The target is the preprotein translocase subunit SecB from Chrysiogenaceae.

Target sequence: MSVAGGVNLLGTMLEGVHYRTRPRYALKDVKGQQDMQMNVNTKHVRLDDEKYKVSLVTGLVFSDEKTAPFVMEVVLSGVFALKGDYDDEDREIILSVNCPSILFPYAREIVANLSMRSEYGAITLPSVNFMEIYQRKKSQGDTPAPESPAEGASQ

Starting minibinder sequence: QAIRIIDDGDAPYLRLVIMTRLQYFDIEDDPSLSPEEKRRRKVEVLRAYAAENPDIDPAVLEAFIARLQ

Computed backbone of the complex, before any changes:
């Protein structure tokens, strides 16, 4: 069954998992819980005329290494077929937003599955807005000098 | 338990944190090592990892080393 609108997940690949915990007794000096921080990073590569490999790296870290109870990283990829007449800008959004959004629930489940067996219990990843991430990265690379017509016409 | 999403913008820095902590936990929890020996071994792990990963910016590596305890 093909997906109407031209984006189809053909398969996923778990390319890497790093998970290491410290025993609770090694953390005897922790006064309270550190905030857990999640980083997500995506990239994509064209495989052929219609297929792309999209990779999603999800990392869980703590800011203070001395009190960090664990570290985890999941590298998950998917192969997507993009069918349709997309211009380059729309295709970039599909690959940077839609495809990672399709992959992220798989990463969430992998993290929950791995962590449920640890001393620290199951971790359920929060939702991620990949459009916000995309737009933030684009504005960081596209922040030119102010171009207000009023400033240009202040003469 | 809240999980905050961070945008580090620099995947090599996150990789440095992840990969070094996989080995650091053994170093940090070894009671036979003095603090100076722990730091020395952590630096060795970092430099060995960076030698295997040429995409890492040397400035990022040195900044990370400067923060080691």
């Amino acid at each position: 069954m093909s997906v109407a609108g031209g984006v189809n997940l053909l398969g996923t690949m778990l390319e890497g998992v790093h998970y290491r915990t410290r025993p609770r007794y090694a953390l005897k000096d922790v006064k309270g819980q550190q905030d857990m921080q999640m980083n997500v990073n995506t990239k994509h590569v064209r495989l052929d005329d219609e297929k792309y490999k999209v990779s999603l790296v999800t990392g869980l870290v703590f800011s203070d290494e001395k009190t960090a109870p664990f570290v985890m990283e999941v590298v998950l990829s998917g192969v997507f077929a993009l069918k349709g007449d997309y211009d380059d800008e729309d295709r970039e959004i599909i690959l940077s937003v839609n495809c990672p959004s399709i992959l992220f629930p798989y990463a969430r489940e992998i993290v929950a599955n791995l962590s449920m067996r640890s001393e620290y219990g199951a971790i359920t990843l929060p939702s991620v807005n990949f459009m916000e991430i995309y737009q933030r990265k684009k504005s960081q690379g596209d922040t030119p000098a102010p171009e207000s017509p009023a400033e240009g016409a202040s003469q | 338990q809240a999980i905050r999403i961070i945008d580090d913008g620099d995947a090599p820095y996150l990789r440095l944190v992840i990969m070094t902590r996989l080995q650091y936990f053994d170093i940090e929890d070894d009671p036979s090592l003095s603090p100076e020996e722990k730091r020395r071994r952590k630096v060795e792990v970092l430099r060995a990892y960076a030698a295997e990963n040429p995409d890492i910016d040397p400035a990022v590596l040195e900044a990370f080393i400067a923060r080691l305890q």

All structures here are computer models, and every effect on binding is predicted from them rather than measured.

How does the starting binder, the first template, respond to L22I, F25V and E28M in its first helix?

Prediction: The mutant ranks lower, and its placement on the target is uncertain. In the template, L22 lies against target H18, R20 and V71, F25 covers target R20, T21, R22, A68 and F70, and E28 is peripheral. Losing the broad ring may be costly, but the three effects cannot be separated.

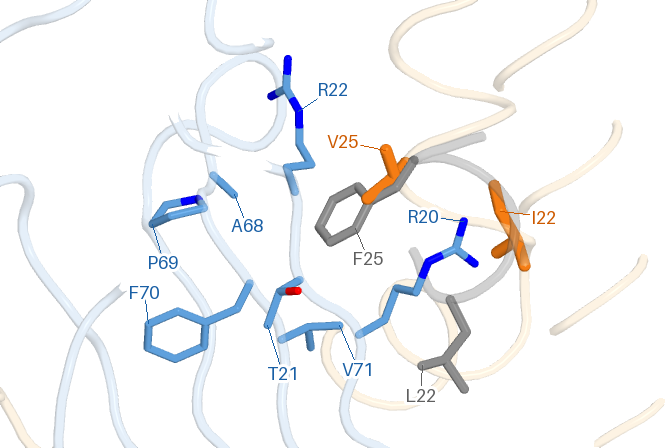
F25V and L22I near target R20, R22 and V71, with old side chains gray, new ones orange and target residues blue. The close-ups each come from a single predicted structure, whose polar contacts are dashed; the text counts only contacts that most of the models share.

What does F25D do on its own?

Prediction: It is predicted to be damaging. No reliable bound arrangement emerges. Although target R20 and R22 offer positive charge, their patch seems to suit a large ring better than a short carboxylate.

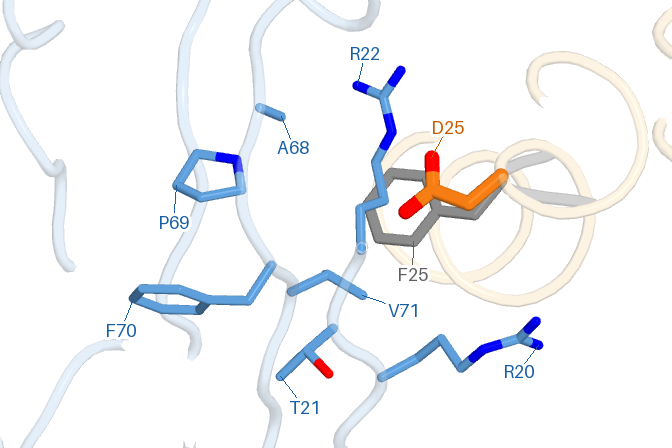
F25D laid onto the template's pose, beside target R20, R22 and F70.

What follows from I3Y in the binder's opening loop, D26W in its first helix and Q69Y at its C terminus?

Prediction: The combination ranks lower. Template I3 touches target M36, M38 and P126, D26 pairs with target R20, and Q69 hardly participates. Tryptophan cannot keep that salt bridge, but the mutant's position is too uncertain to trace the cause.

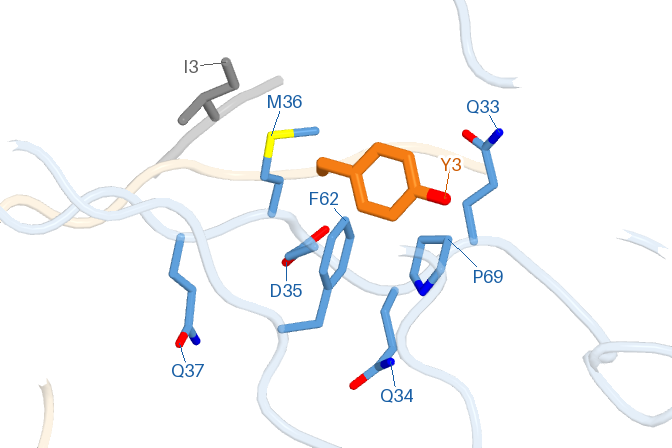
I3Y overlaid on the template's pose, near target M36, F62 and P69.

Suppose the binder gains two phenylalanines, Q1F at its N terminus and A11F in its first helix. How does it rank?

Prediction: It ranks higher and becomes the template. Both old residues only graze the target. In a shifted pose, F1 meets target L27, V30, K31, Q34, P69 and Y120, while F11 meets target N39, S148 and P149. Binder A2 adds backbone hydrogen bonds, and I3 leaves its old partners for target F62. Either ring could help by burying more surface.

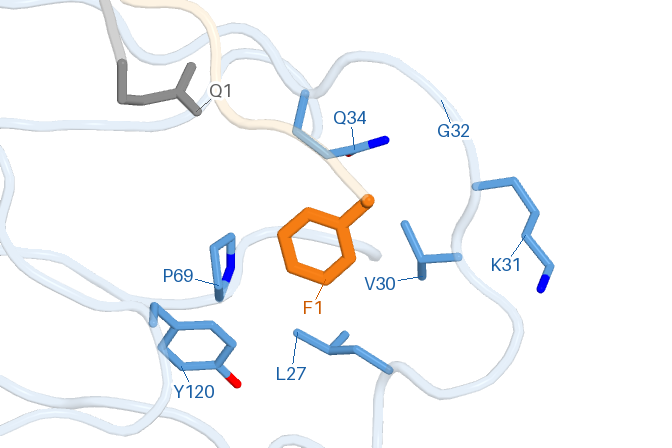
Q1F near target L27, V30 and Y120, with the old binder laid onto the new pose.

What is the effect of shortening a first-helix side chain with L14A?

Prediction: The mutation is predicted to be advantageous and is kept. L14 rests on target N39 and G59, whereas alanine just brushes N41 and V57. The binder moves, bringing its F1 against target M36, F62 and F70. A small residue may let the helix settle better over the target's strands.

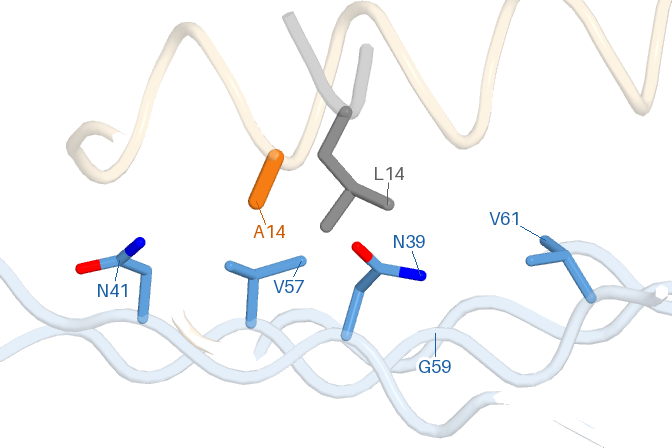
L14A beside target N39, N41, V57 and G59.

How does R21L, midway along that helix, compare?

Prediction: It ranks far lower and cannot be placed reliably. Binder R21 lies against target V61 and E65, donates a hydrogen bond to the F62 backbone and forms a salt bridge with E65. Leucine can supply neither polar interaction, which probably explains the drop.

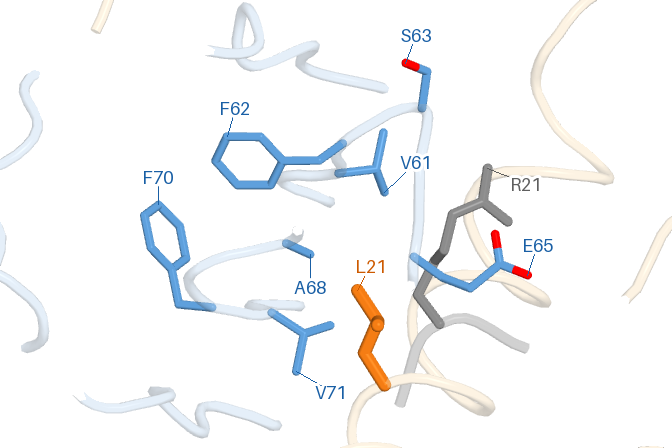
R21L near target V61, F62 and E65.

What happens when L22I is made alone?

Prediction: This mutant ranks higher and is the new template. Both isomers contact target H18 and V71, so their own contacts do not explain the gain. Binder I18 newly reaches target N39, suggesting a subtle adjustment of the helix. A mutation from an unfavorable combination can thus help when isolated on another template.

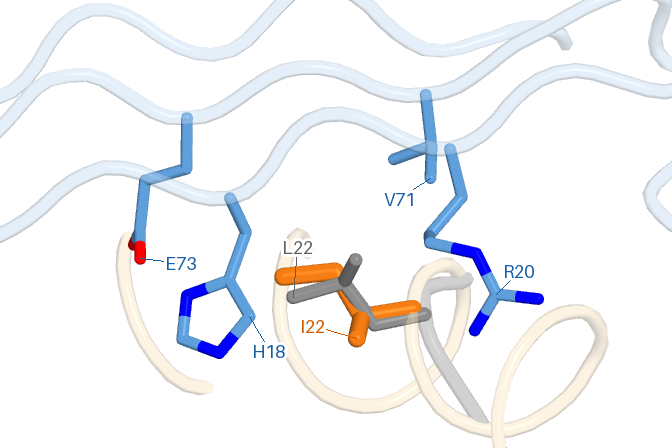
L22I beside target H18 and V71.

How do I3Y, I6D in the binder's strand, and A14S fare together?

Prediction: They are predicted to be severely damaging. Template I6 lies across target Q37 and N39, and its backbone hydrogen-bonds to those of M38 and V40. Aspartate loses all of this as the pose shifts. Y3 keeps target P126 but loses M36, while S14 gains a hydrogen bond to target N39. Aspartate is a poor strand former, so disrupted pairing is a plausible cause, though it is not isolated.

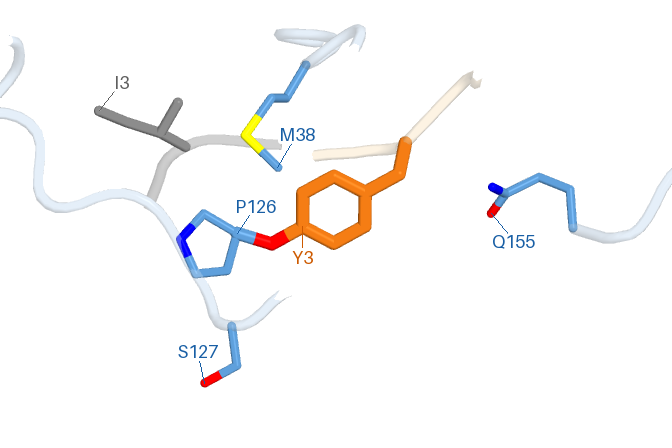
I3Y near target M38 and P126, with the old binder superposed on the new pose.

What comes of V17Y and R21K in the first helix, with F64N in the third?

Prediction: The mutant ranks lower. Y17 adds a hydrogen bond to target Q37. K21 bonds to the backbone of target S63 instead of F62 and pairs with E65. However, the binder shifts, and its strand loses contacts with target M38, N39 and V40. Position 64 has no lasting target contact in either form, so any effect there is probably indirect.

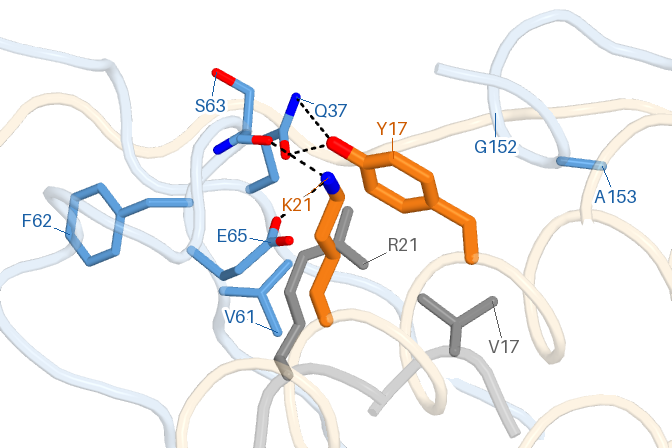
R21K and V17Y near target Q37, S63 and E65.

Where does the first-helix mutation R15H place the binder?

Prediction: It ranks much lower. R15 stretches over target V57, E73 and V75 and forms a salt bridge with E73. Histidine touches and hydrogen-bonds to E73 only, and in the altered pose the binder's loop loses bonds to target N41 and K137. This site appears to need arginine's reach and charge.

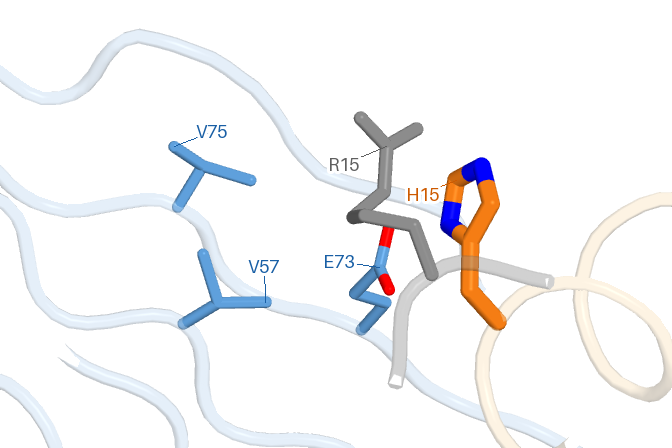
R15H beside target V57, E73 and V75.

What if V17Y and R21K are combined with the reversion F1Q?

Prediction: The set is predicted to be advantageous, and all three mutations carry forward. Where V17 only skimmed target N39, Y17 rests on it and hydrogen-bonds to Q37. K21 retains target V61 and the F62 backbone bond, adding a bond to the S63 backbone and a salt bridge with E65. Q1 keeps only target M36 among the ring's partners. The added polar contacts may drive the gain, but the contrast with the earlier V17Y and R21K mutant could reflect either restoring Q1 or retaining F64.

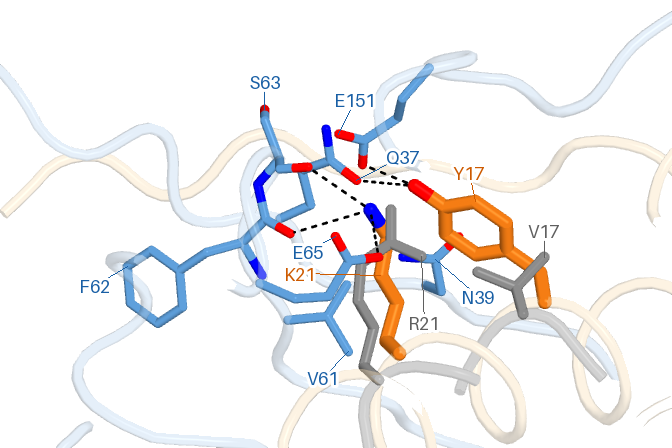
R21K and V17Y with target Q37, N39, F62, S63 and E65.

Does trimming the binder's strand residue with I5V change its standing?

Prediction: The mutation is predicted to be tolerated, with no clear gain, so the template keeps I5. Valine holds on to target M38 but loses P126. Both side chains are branched, nonpolar and suited to strands, which seems to suffice.

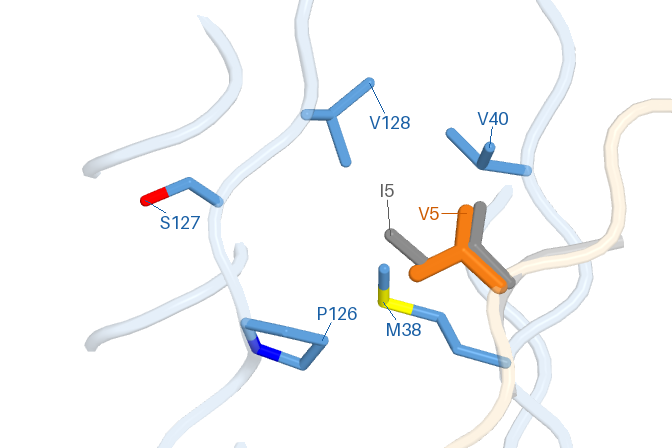
I5V near target M38 and P126.

How does Q1N at the binder's tip compare?

Prediction: It ranks about level, and Q1 stays. Contact with target M36 gives way to a hydrogen bond with Q33, apparently an even trade.

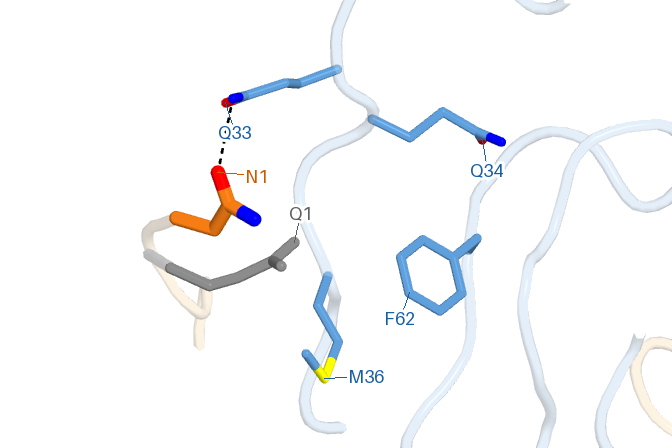
Q1N beside target Q33 and M36.

What results when Q1N comes with F64N and the first-helix mutation D29E?

Prediction: Together they are predicted to be damaging. N1 loses target M36 without finding a steady partner, E29 preserves the salt bridge to target R22, and N64 scarcely reaches target A150. Binder K21 also loses its salt bridge with target E65. Since Q1N alone is neutral, suspicion falls on the other mutations or on the combination.

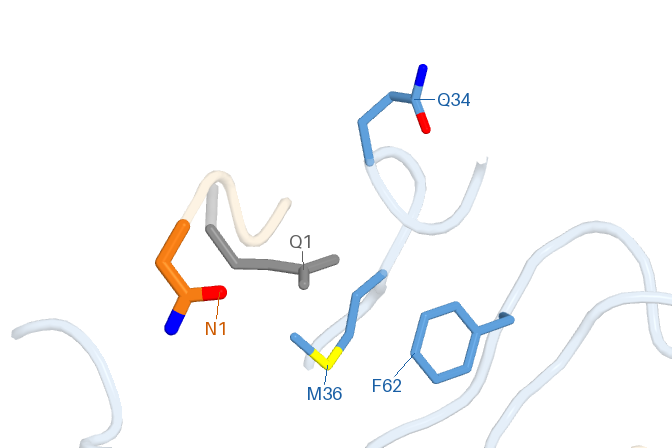
Q1N near target Q34, M36 and F62.

What does adding a hydroxyl through F25Y do?

Prediction: The ranking is essentially unchanged, and F25 remains. Tyrosine preserves most of the ring's packing and hydrogen-bonds to the backbones of target A68 and F70, while binder K21 loses its bond to target S63. Set beside the valine and aspartate mutants, this suggests that the aromatic ring is what matters.

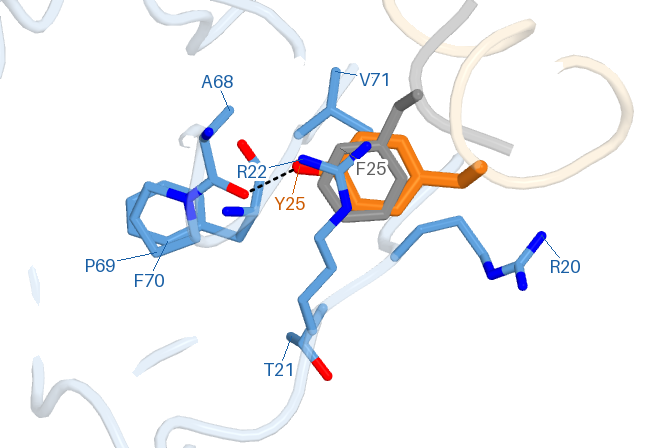
F25Y among target R20, R22, A68 and F70.

How does F11V fare alongside F64Y and L68F in the third helix?

Prediction: This mutant ranks far below the template. By now F11 sits against target T42, K43, S55, L56 and V57, and valine maintains none of those contacts. The pose shifts, breaking the backbone bond between binder I6 and target V40. Positions 64 and 68 stay off the interface. Loss of the F11 anchor is a likely cause, although the other mutations could disturb the fold.

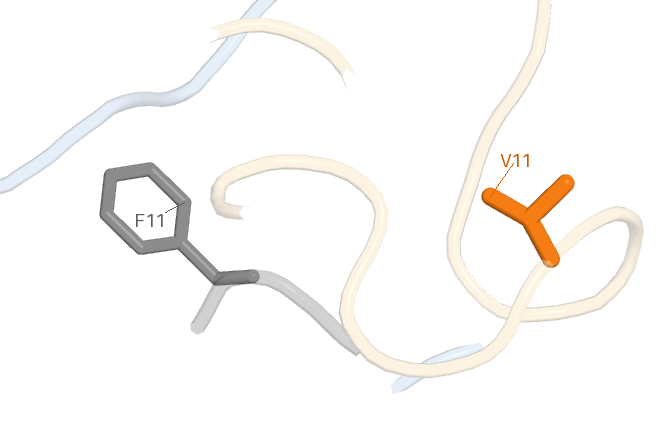
F11V with the old binder laid onto the new pose and no target residue near enough to draw.

What is expected from G9Q in the loop after the binder's strand, plus Y13K and Y24R in its first helix?

Prediction: The trio is predicted to be strongly damaging, and no dependable pose is found. The G9 backbone hydrogen-bonds to target N41 and K137, Y24 leans on target E65, and Y13 has no stable target partner. Glycine may allow a turn that glutamine disfavors, but either lost tyrosine could also matter.

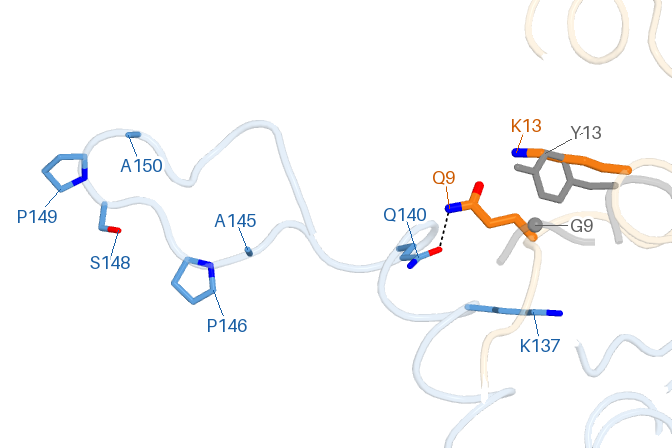
G9Q and Y13K near target K137, Q140 and P149.

What does F64V alone do to the ranking?

Prediction: The mutant ranks lower. Neither residue touches the target consistently, so the contacts offer no explanation. Every mutant replacing F64, whether with asparagine, tyrosine or valine, has fallen behind, and phenylalanine may support the binder's own fold.

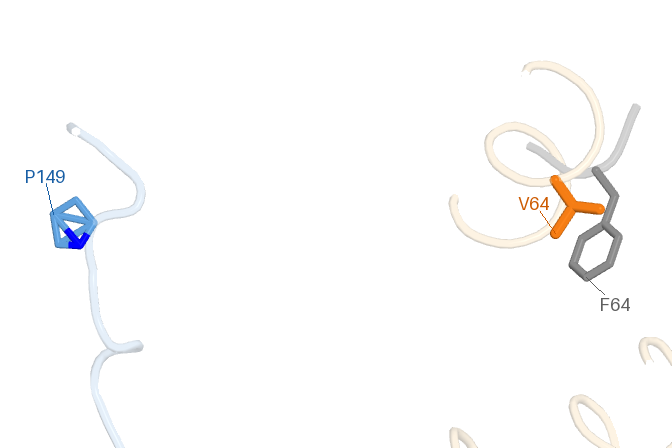
F64V with target P149.

How do A14M and R15M in the first helix, with R67I in the third, compare with the template?

Prediction: They rank far lower, with no trustworthy placement. Template A14 sits against target N41, R15 spans target V57, E73 and V75, and R67 makes no persistent target contact. Methionine could crowd position 14 and cannot form the E73 salt bridge at 15. Both readings agree with L14A and R15H, though neither is tested separately here.

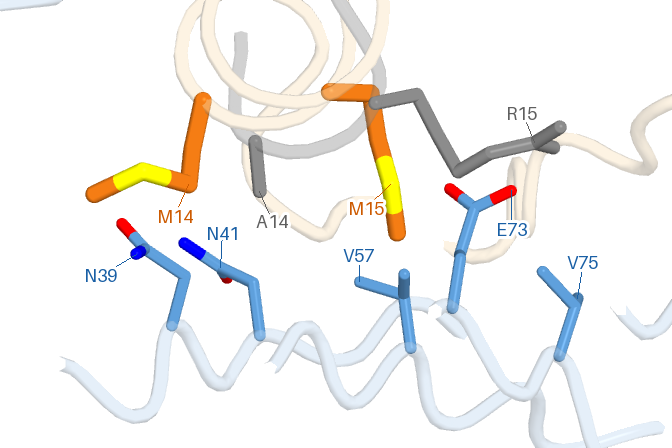
R15M and A14M laid onto the template's pose, near target N41, V57 and E73.

The best design carries A11F, L14A, V17Y, R21K and L22I, and ranks far higher than the start.

Final sequence: QAIRIIDDGDFPYARLYIMTKIQYFDIEDDPSLSPEEKRRRKVEVLRAYAAENPDIDPAVLEAFIARLQ

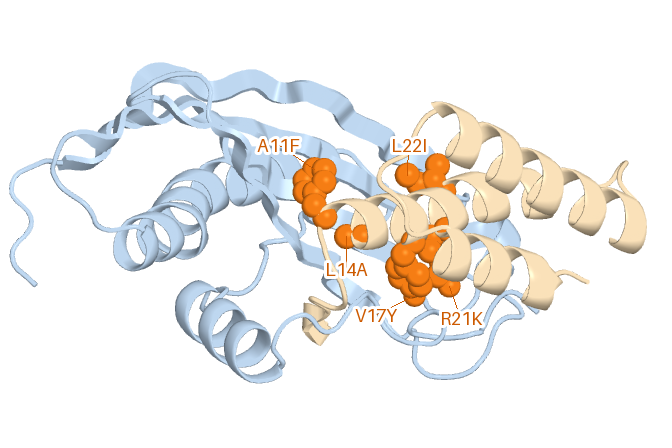
The final complex, with the target pale blue, the binder pale orange and side chains that differ from the start as orange spheres.

The predictions favor a binder whose short strand pairs, through R4 and I6, with the backbone of target M36, M38 and V40. Branched nonpolar residues suit binder positions 3, 5 and 6, with valine tolerated at 5. In the following loop, D7 pairs with target R136 and G9 bonds to target N41 and K137.

Along the first helix, they favor phenylalanine at 11 against target T42, K43 and S55 to V57, and phenylalanine or tyrosine at 25 against target R20 to R22 and F70. Between these anchors, alanine suits 14 and isoleucine suits 22. Long, positive side chains at 15 and 21 meet target E73 and E65, with K21 favored in a combination that also places Y17 by target Q37. Acidic residues at 26 and 29 complement target R20 and R22.

The predictions argue against shrinking either aromatic anchor, removing the charge at 15 or 21, adding bulk at 14, or replacing F64 despite its lack of steady target contact. Aspartate at 6 and glutamine at 9 also look unfavorable, though that evidence comes only from combined mutations.